The binder covers a surface of an AraC effector-binding domain from Bacillaceae that runs from a tyrosine-rich helix, across neighboring loops, to aromatic side chains on the strands. All structures and effects described here come from a prediction model, and real binding may differ.

Target: MSNGKLTISKPQIVELDEIKLAGRSCSTTMEQKDVKIPNMVEAFHVGDIQNISNRINAPSSYGMYIDPPNWDPDKDEFTWVAAVEVSSLEELPLGLEGKVIPAGRYASLRYNPVEHKELEPYSYLYRWIKESGYEQVGDFGFEYYEPFAGVNTEYTLYFPIK

Starting binder: QKRRYIRYTFFGGFYVFSAERFDRYYAKLEQILREARDSGEDVDIDDLVDEYAASGDDRYMFIFIYALLKLEREEEQ

Folding the sequences together gives this model.
Amino acid sequence: MSNGKLTISKPQIVELDEIKLAGRSCSTTMEQKDVKIPNMVEAFHVGDIQNISNRINAPSSYGMYIDPPNWDPDKDEFTWVAAVEVSSLEELPLGLEGKVIPAGRYASLRYNPVEHKELEPYSYLYRWIKESGYEQVGDFGFEYYEPFAGVNTEYTLYFPIK
Amino acid sequence: QKRRYIRYTFFGGFYVFSAERFDRYYAKLEQILREARDSGEDVDIDDLVDEYAASGDDRYMFIFIYALLKLEREEEQ
């Protein structure tokens, strides 16, 4: 009986099939992210999302970070993507990009920013992966929303592992 | 390829710092908490808050909370 308690959800290891995404991306420095990312995310959810006719699994959506090779967070940009799942990447609306979450093994953590506010989910999942004998891999991770509702959205955090 | 950086959230934003530094801070805090438990001494929260304040880095707060939660889960096993 742990529903609604202030206890932390346990991370899980899951195998995912490939996920095709259509979305808008924002390249930003760490200094500029708090202006640029929210502006892009709002534009996507307010406008772009309605033009994605081959969207599947609504109302779910995704937030994804992508880091460049040898990323120096003090100097280099990273990318944030706001996206929804689509059946095909072949005919995207103008201004939107296709992205792919690769099939494979992931660690996941369900996180509610209102109920779990004393826990920082990214570092928690990072440590859990190491202590479980897995290795976090890749230069990306993502948040899964059902649905996105702003900064208080409950989400599932995913990191690729091996 | 070794992970060089981790993300964390503070008050509505993402921040990053070195994975090596995070691992060292986590291990040090965990050691302090385990040594206090093994000796039967209470952890003095004011001393930990003072060390956090002296660090000048708000990111230490989440590392402390994480270490405490992990140790609590180990006691429940």

The starting binder presents two strands and its first and third helices to this surface. Each variant is made from the parent sequence, the best design up to that point.

## Variant 1: R4M

Binder Arg4, in the N-terminal loop, rests against target Asn70. The prediction places R4M below the parent sequence. The binder has no reliable placement, which one small contact hardly explains.

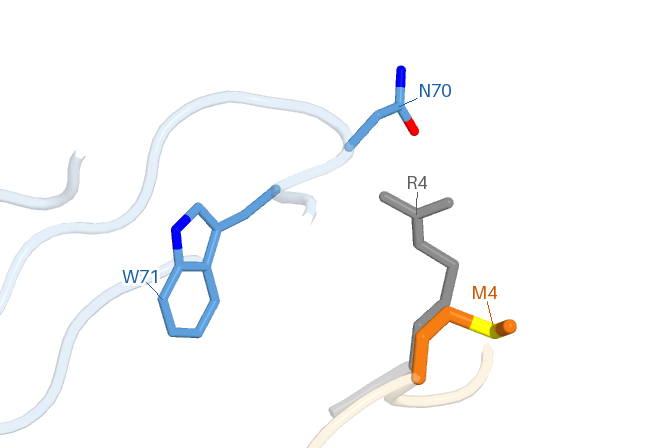
R4M near target Asn70 and Trp71, with the old side chain gray, the new one orange and target residues blue. The close-ups each come from a single predicted structure, whose polar contacts are dashed; a bond that most other predictions lack is treated as absent in the text.

## Variant 2: L69I

Binder Leu69, in the third helix, touches target Leu119. The predicted outcome for L69I is a wash, so the parent stays. Isoleucine keeps Leu119 and reaches target Leu6, while binder Thr9 leaves target Tyr122. Either aliphatic shape seems to suit this hydrophobic patch.

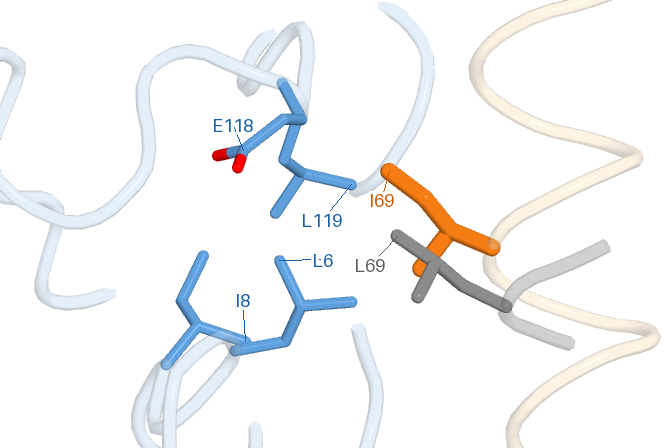
L69I with target Leu6, Ile8, Glu118 and Leu119.

## Variant 3: F22M and I65M

In the binder's first helix, Phe22 lies against target Ser123, Tyr126 and Arg127; in its third, Ile65 meets target Glu118. These edits yield a much looser predicted binder, with no dependable pose. Flexible methionines may fit less snugly, though neither edit is isolated.

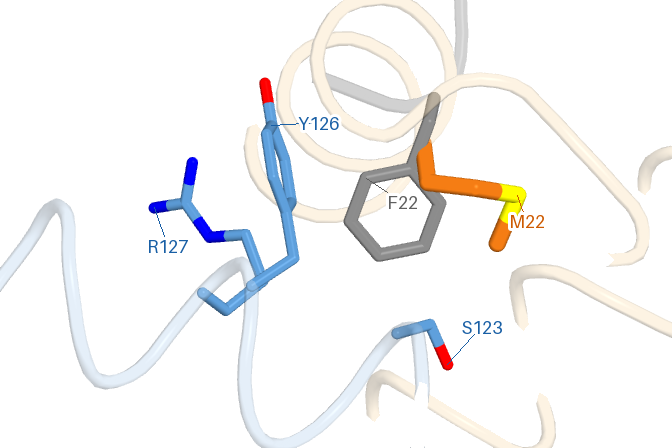
F22M, laid onto the earlier pose, with target Ser123, Tyr126 and Arg127.

## Variant 4: F22L, I65D, Y66D and R73Y

Binder Phe22 and Ile65 change again, along with Tyr66, which touches target Tyr124, and Arg73, which has no steady partner. The model puts this variant below the parent and cannot place it confidently. Two new carboxylates near target Glu118 and Glu120 could be repelled.

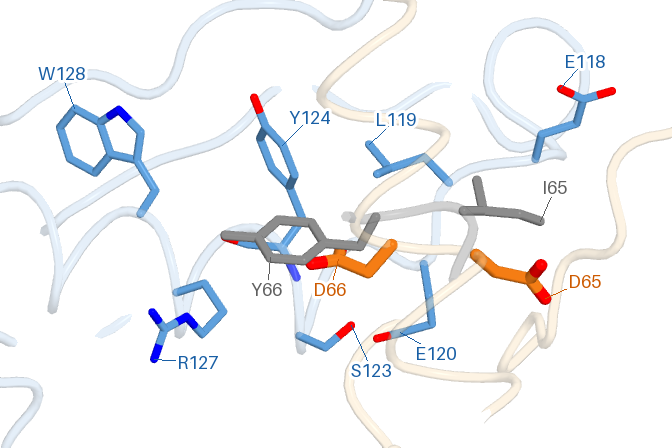
Y66D and I65D, laid onto the earlier pose, near target Glu118, Glu120 and Tyr124.

## Variant 5: R7D

Binder Arg7, on the first strand, lies among target Tyr65, Trp71 and Tyr122 and forms a salt bridge with Asp67. The computed outcome for R7D is a large loss, and the pose becomes uncertain. Aspartate is probably too short for the aromatic rings and has the same charge as Asp67.

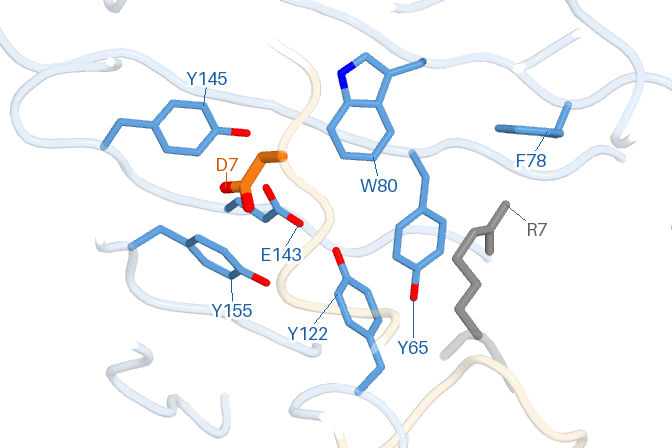
R7D, laid onto the earlier pose, with target Tyr65, Phe78, Trp80 and Tyr122.

## Variant 6: A19G

Binder Ala19, in the first helix, only grazes target Tyr126. A19G is expected to bind far more loosely than the parent, and no clear pose emerges. So slight a contact does not explain this; glycine may destabilize the helix carrying Phe22.

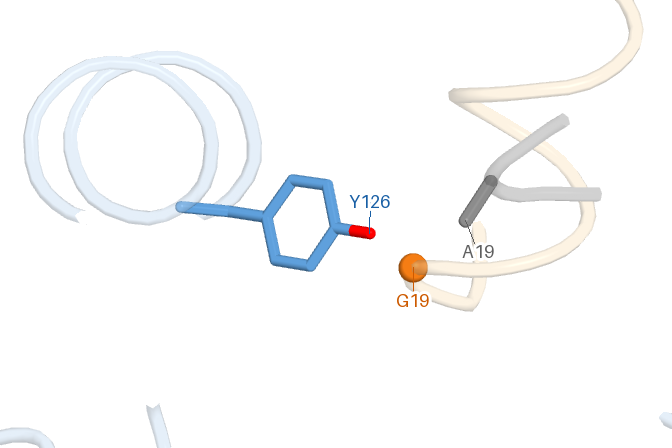
A19G beside target Tyr126.

## Variant 7: R73H

Binder Arg73, late in the third helix, makes no lasting target contact. The prediction puts R73H far above the parent, and it is carried forward.

Histidine has no steady partner either, but the pose shifts. Binder Ile6 gains target Ser123, binder Phe64 replaces Phe62 against target Glu120, and binder Leu68 reaches target Tyr124. Binder Glu30 also escapes the like charge of target Glu131. The benefit is probably indirect, through a reseated third helix.

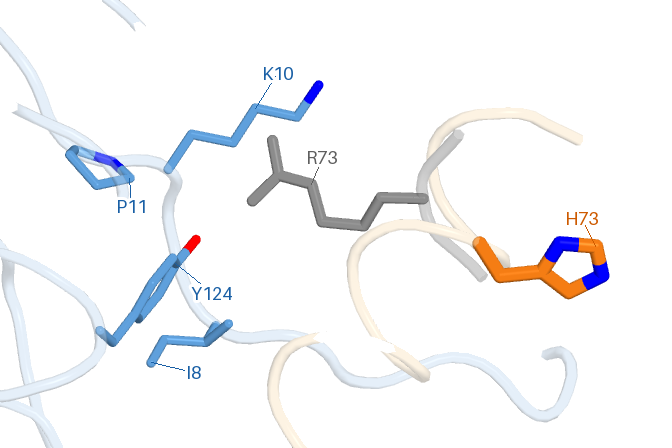
R73H near target Ile8, Lys10, Pro11 and Tyr124.

## Variant 8: R4N, F14L, L71N and E72N

Binder Arg4 now skims target Asn70 and Trp71, and Phe14, on the second strand, meets target Lys33, Trp80 and Tyr122. In the third helix, Leu71 nestles among target Leu6, Ile8, Leu119 and Tyr124, and Glu72 sits near target Glu131. The predicted result is a large loss.

Leu14 retains its partners, Asn4 has none, and Asn72 makes only glancing contacts. Asn71 keeps just Leu119, so a polar amide in that hydrophobic patch is a plausible culprit.

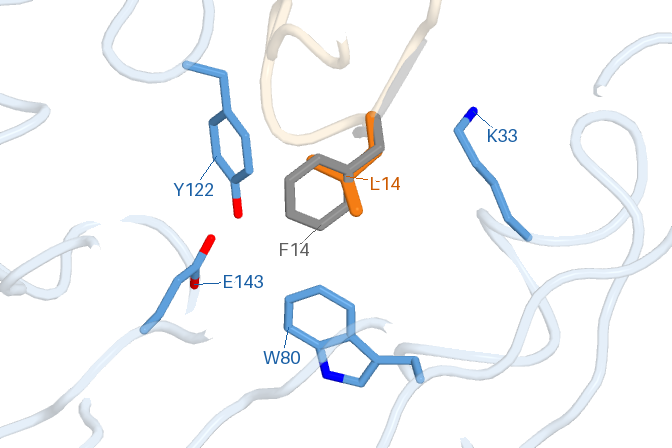
F14L with target Lys33, Trp80, Tyr122 and Glu143.

## Variant 9: Y8M and F64N

Binder Tyr8, on the first strand, and Phe64, in the third helix, both lean on target Glu120. Together the edits give a tighter predicted binder, which becomes the parent.

Met8 keeps Glu120 and adds target Ser123, to which Asn64 hydrogen-bonds. Binder Tyr5 gains target Trp71 and binder Leu68 gains Ser123, although the contacts of binder Ile6 with Ser123 and Leu71 with target Leu119 lapse. This polar spot may prefer a flexible chain and an amide to two rings.

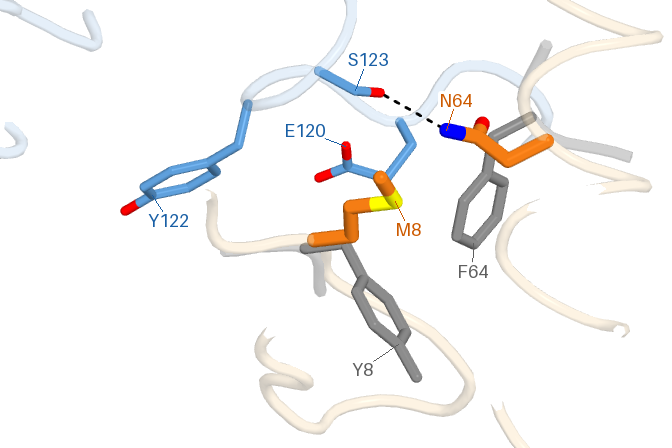
Y8M and F64N with target Glu120, Tyr122 and Ser123.

## Variant 10: R7P and L68V

Binder Arg7 holds its aromatic site and salt bridge, while Leu68 covers target Ser123 and Tyr124. The model places this pair of edits far below the parent. In a shifted pose, Pro7 loses target Trp71 and Asp67, and Val68 trades Ser123 for target Leu119. Proline lacks both the charge and a backbone NH, so it may also disturb the strand.

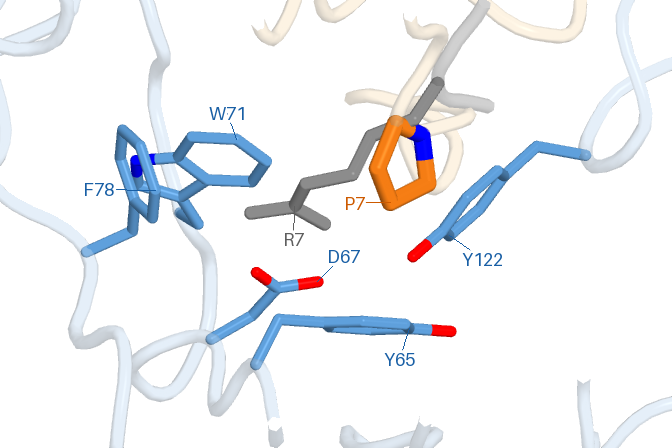
R7P with target Tyr65, Asp67, Trp71, Phe78 and Tyr122.

## Variant 11: F22L

Binder Phe22 spans target Ser123, Tyr126 and Arg127. The predicted outcome of F22L alone is a large loss. Leucine no longer reaches Ser123, and binder Tyr5 slips off target Trp71. A broad, flat ring apparently covers this helix face better than an aliphatic chain.

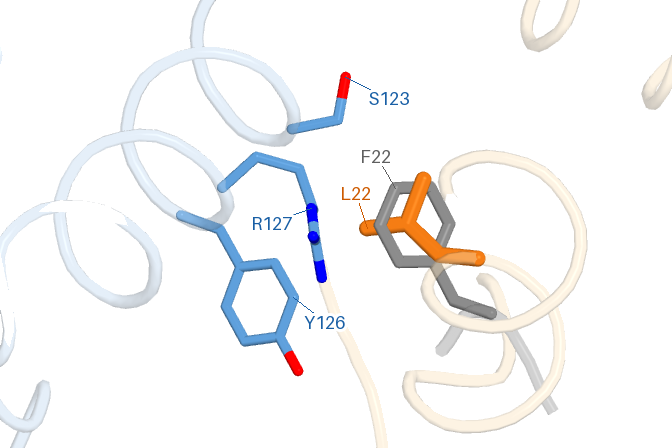
F22L with target Ser123, Tyr126 and Arg127.

## Variant 12: R3E, Y26G, L68E and L71F

Binder Arg3 touches target Tyr126 and Gln136 and hydrogen-bonds to the backbone of Val137 and Gly138. Binder Tyr26 lies along target Arg127, Leu68 over Ser123 and Tyr124, and Leu71 against Leu6 and Tyr124. These edits yield a looser modelled binder.

Glu3 loses its hold and Gly26 scarcely reaches Arg127. Phe71 keeps its partners, and Glu68 hydrogen-bonds to Ser123 and the Tyr124 backbone. The losses seem to outweigh these new bonds.

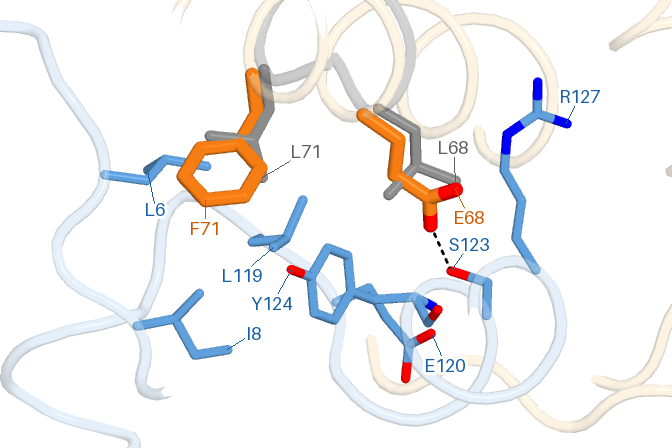
L68E and L71F with target Leu6, Leu119, Ser123 and Tyr124.

## Variant 13: R7D

R7D returns on the current parent, where binder Arg7 still pairs with target Asp67 amid Tyr65, Trp71 and Tyr122. The prediction puts it far below the parent. The binder adopts a different pose, with Asp7 just brushing target Val151 and Asn152, which suggests that arginine anchors the original one.

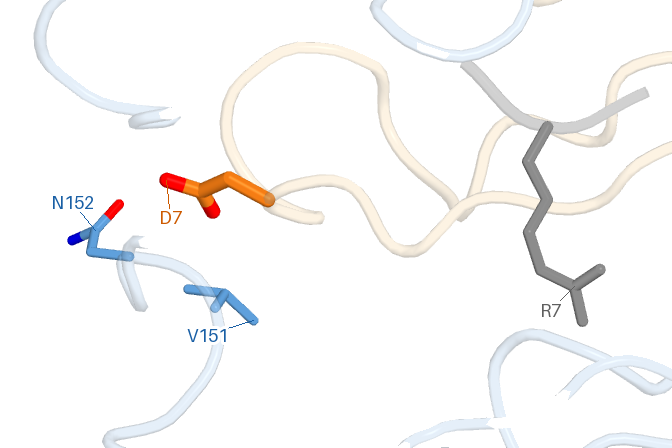
R7D near target Val151 and Asn152, with the old binder laid onto the new pose.

## Variant 14: R4L and T9N

Binder Arg4 skims target Asn70 and Trp71. Binder Thr9, on the first strand, touches target Tyr122 and hydrogen-bonds to Glu120 through both backbone and side chain. The computed outcome is a loss. Leu4 has no steady contact and Asn9 keeps only the backbone bond; either change could be responsible.

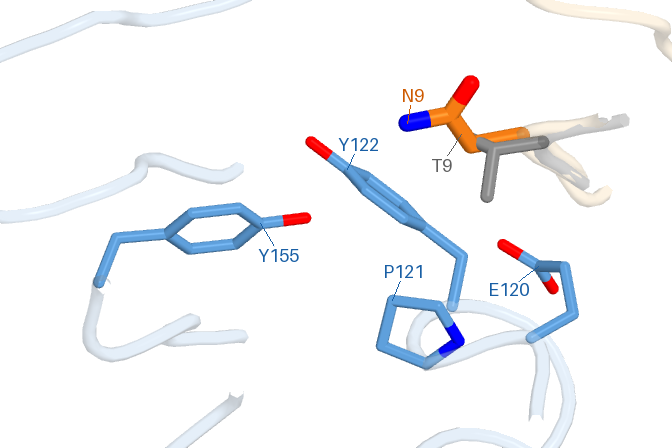
T9N with target Glu120, Pro121, Tyr122 and Tyr155.

## Variant 15: R4H, F10M, F14W and E72N

Besides the lightly engaged Arg4, this variant changes binder Phe10, against target Glu120; Phe14, against target Lys33, Trp80 and Tyr122; and Glu72, near target Glu131. It is predicted to bind more loosely than the parent.

Met10 keeps Glu120, Trp14 exchanges Tyr122 for target Phe78, and His4 and Asn72 touch little or nothing. Binder Arg3 loses its bonds to the target backbone. The contacts point to no single cause.

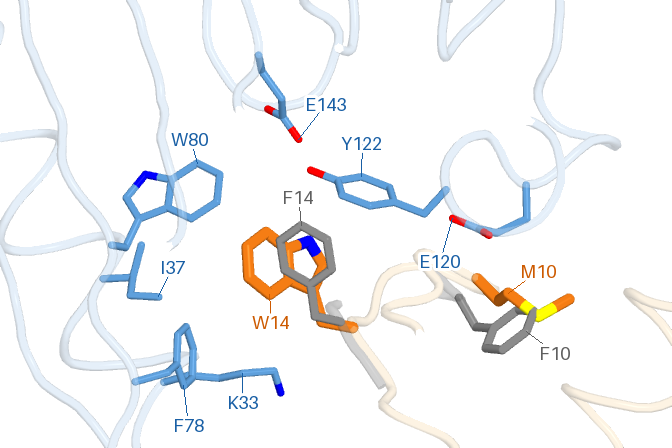
F14W and F10M with target Lys33, Phe78, Trp80, Glu120 and Tyr122.

## Variant 16: Y5H, R7W, V16W and L68V

Binder Tyr5 and Val16, on the two strands, both contact target Trp71 and Pro73, and Val16 also meets Met30. Binder Arg7 pairs with target Asp67, and Leu68 covers Ser123 and Tyr124. The model places the variant far below the parent, without a trustworthy pose. Two tryptophans may crowd the site, and neither can supply the salt bridge.

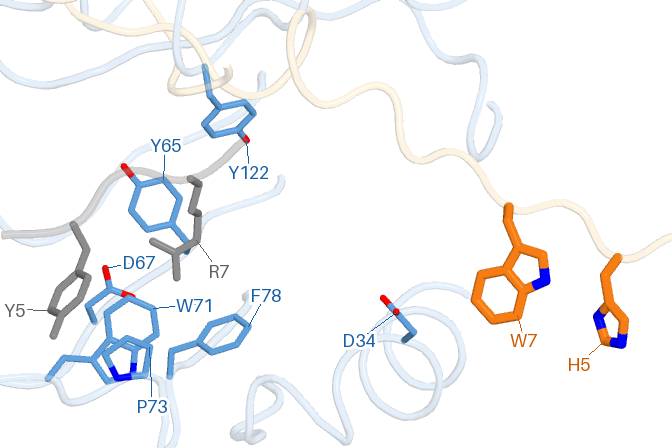
R7W and Y5H, laid onto the earlier pose, with target Tyr65, Asp67, Trp71 and Pro73.

## Variant 17: R3P, T9F, F14M and D47A

Binder Arg3 bonds to the backbone of target Val137 and Gly138, Thr9 engages target Glu120 and Tyr122, and Phe14 meets target Lys33, Trp80 and Tyr122. Asp47, in the binder's second helix, has no steady partner. The predicted outcome is a gain, and all four edits are kept.

Pro3 rests on target Gln136 and Val137, while binder Gln1 forms a backbone hydrogen bond with Gly138. Phe9 retains Tyr122 and the backbone bond to Glu120. Met14 keeps Lys33 and Trp80 but swaps Tyr122 for target Phe78, and Ala47 stays uninvolved. Better nonpolar packing may offset the lost side-chain bonds, but no edit can be credited alone.

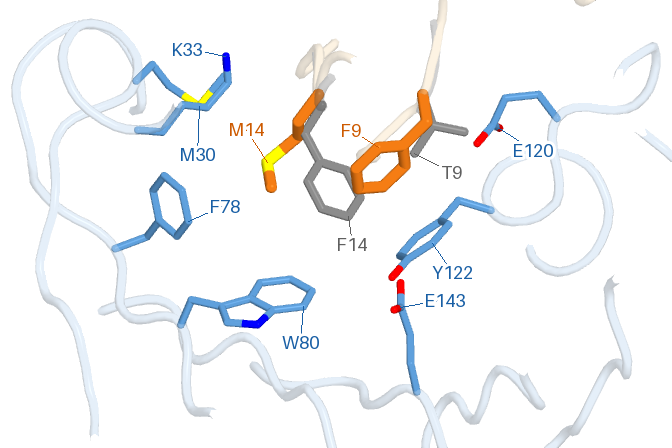
F14M and T9F with target Lys33, Phe78, Trp80, Glu120 and Tyr122.

## What the target asks of a binder

The best design is variant 17, carrying R3P, Y8M, T9F, F14M, D47A, F64N and R73H. It is predicted to bind far better than the start, with a confidently modelled interface.

Final binder: QKPRYIRMFFFGGMYVFSAERFDRYYAKLEQILREARDSGEDVDIDALVDEYAASGDDRYMFINIYALLKLEHEEEQ

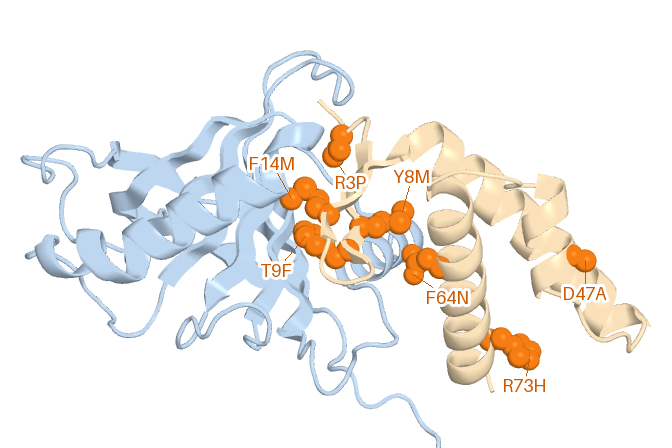
The final complex, with the target pale blue, the binder pale orange and side chains that differ from the start as orange spheres.

The predictions most clearly favor binder Arg7, pairing with target Asp67 among aromatic rings, and binder Phe22 across target Ser123, Tyr126 and Arg127. Around these anchors, they favor hydrophobic side chains at binder positions 5 and 16 for target Trp71 and Pro73, at 14 for Trp80, and at 68 and 71 for Tyr124, though these changed only alongside other edits. Binder positions 9 and 14 supply backbone hydrogen bonds to target Glu120 and Lys33. Met8 with Asn64 suits target Ser123, and His73 helps without a steady contact.

The predictions argue against aspartate at binder position 7, leucine at 22, glycine at 19 and methionine at 4. More tentatively, they disfavor any other replacement of Arg7, Phe22 or Arg4, and asparagine at 71.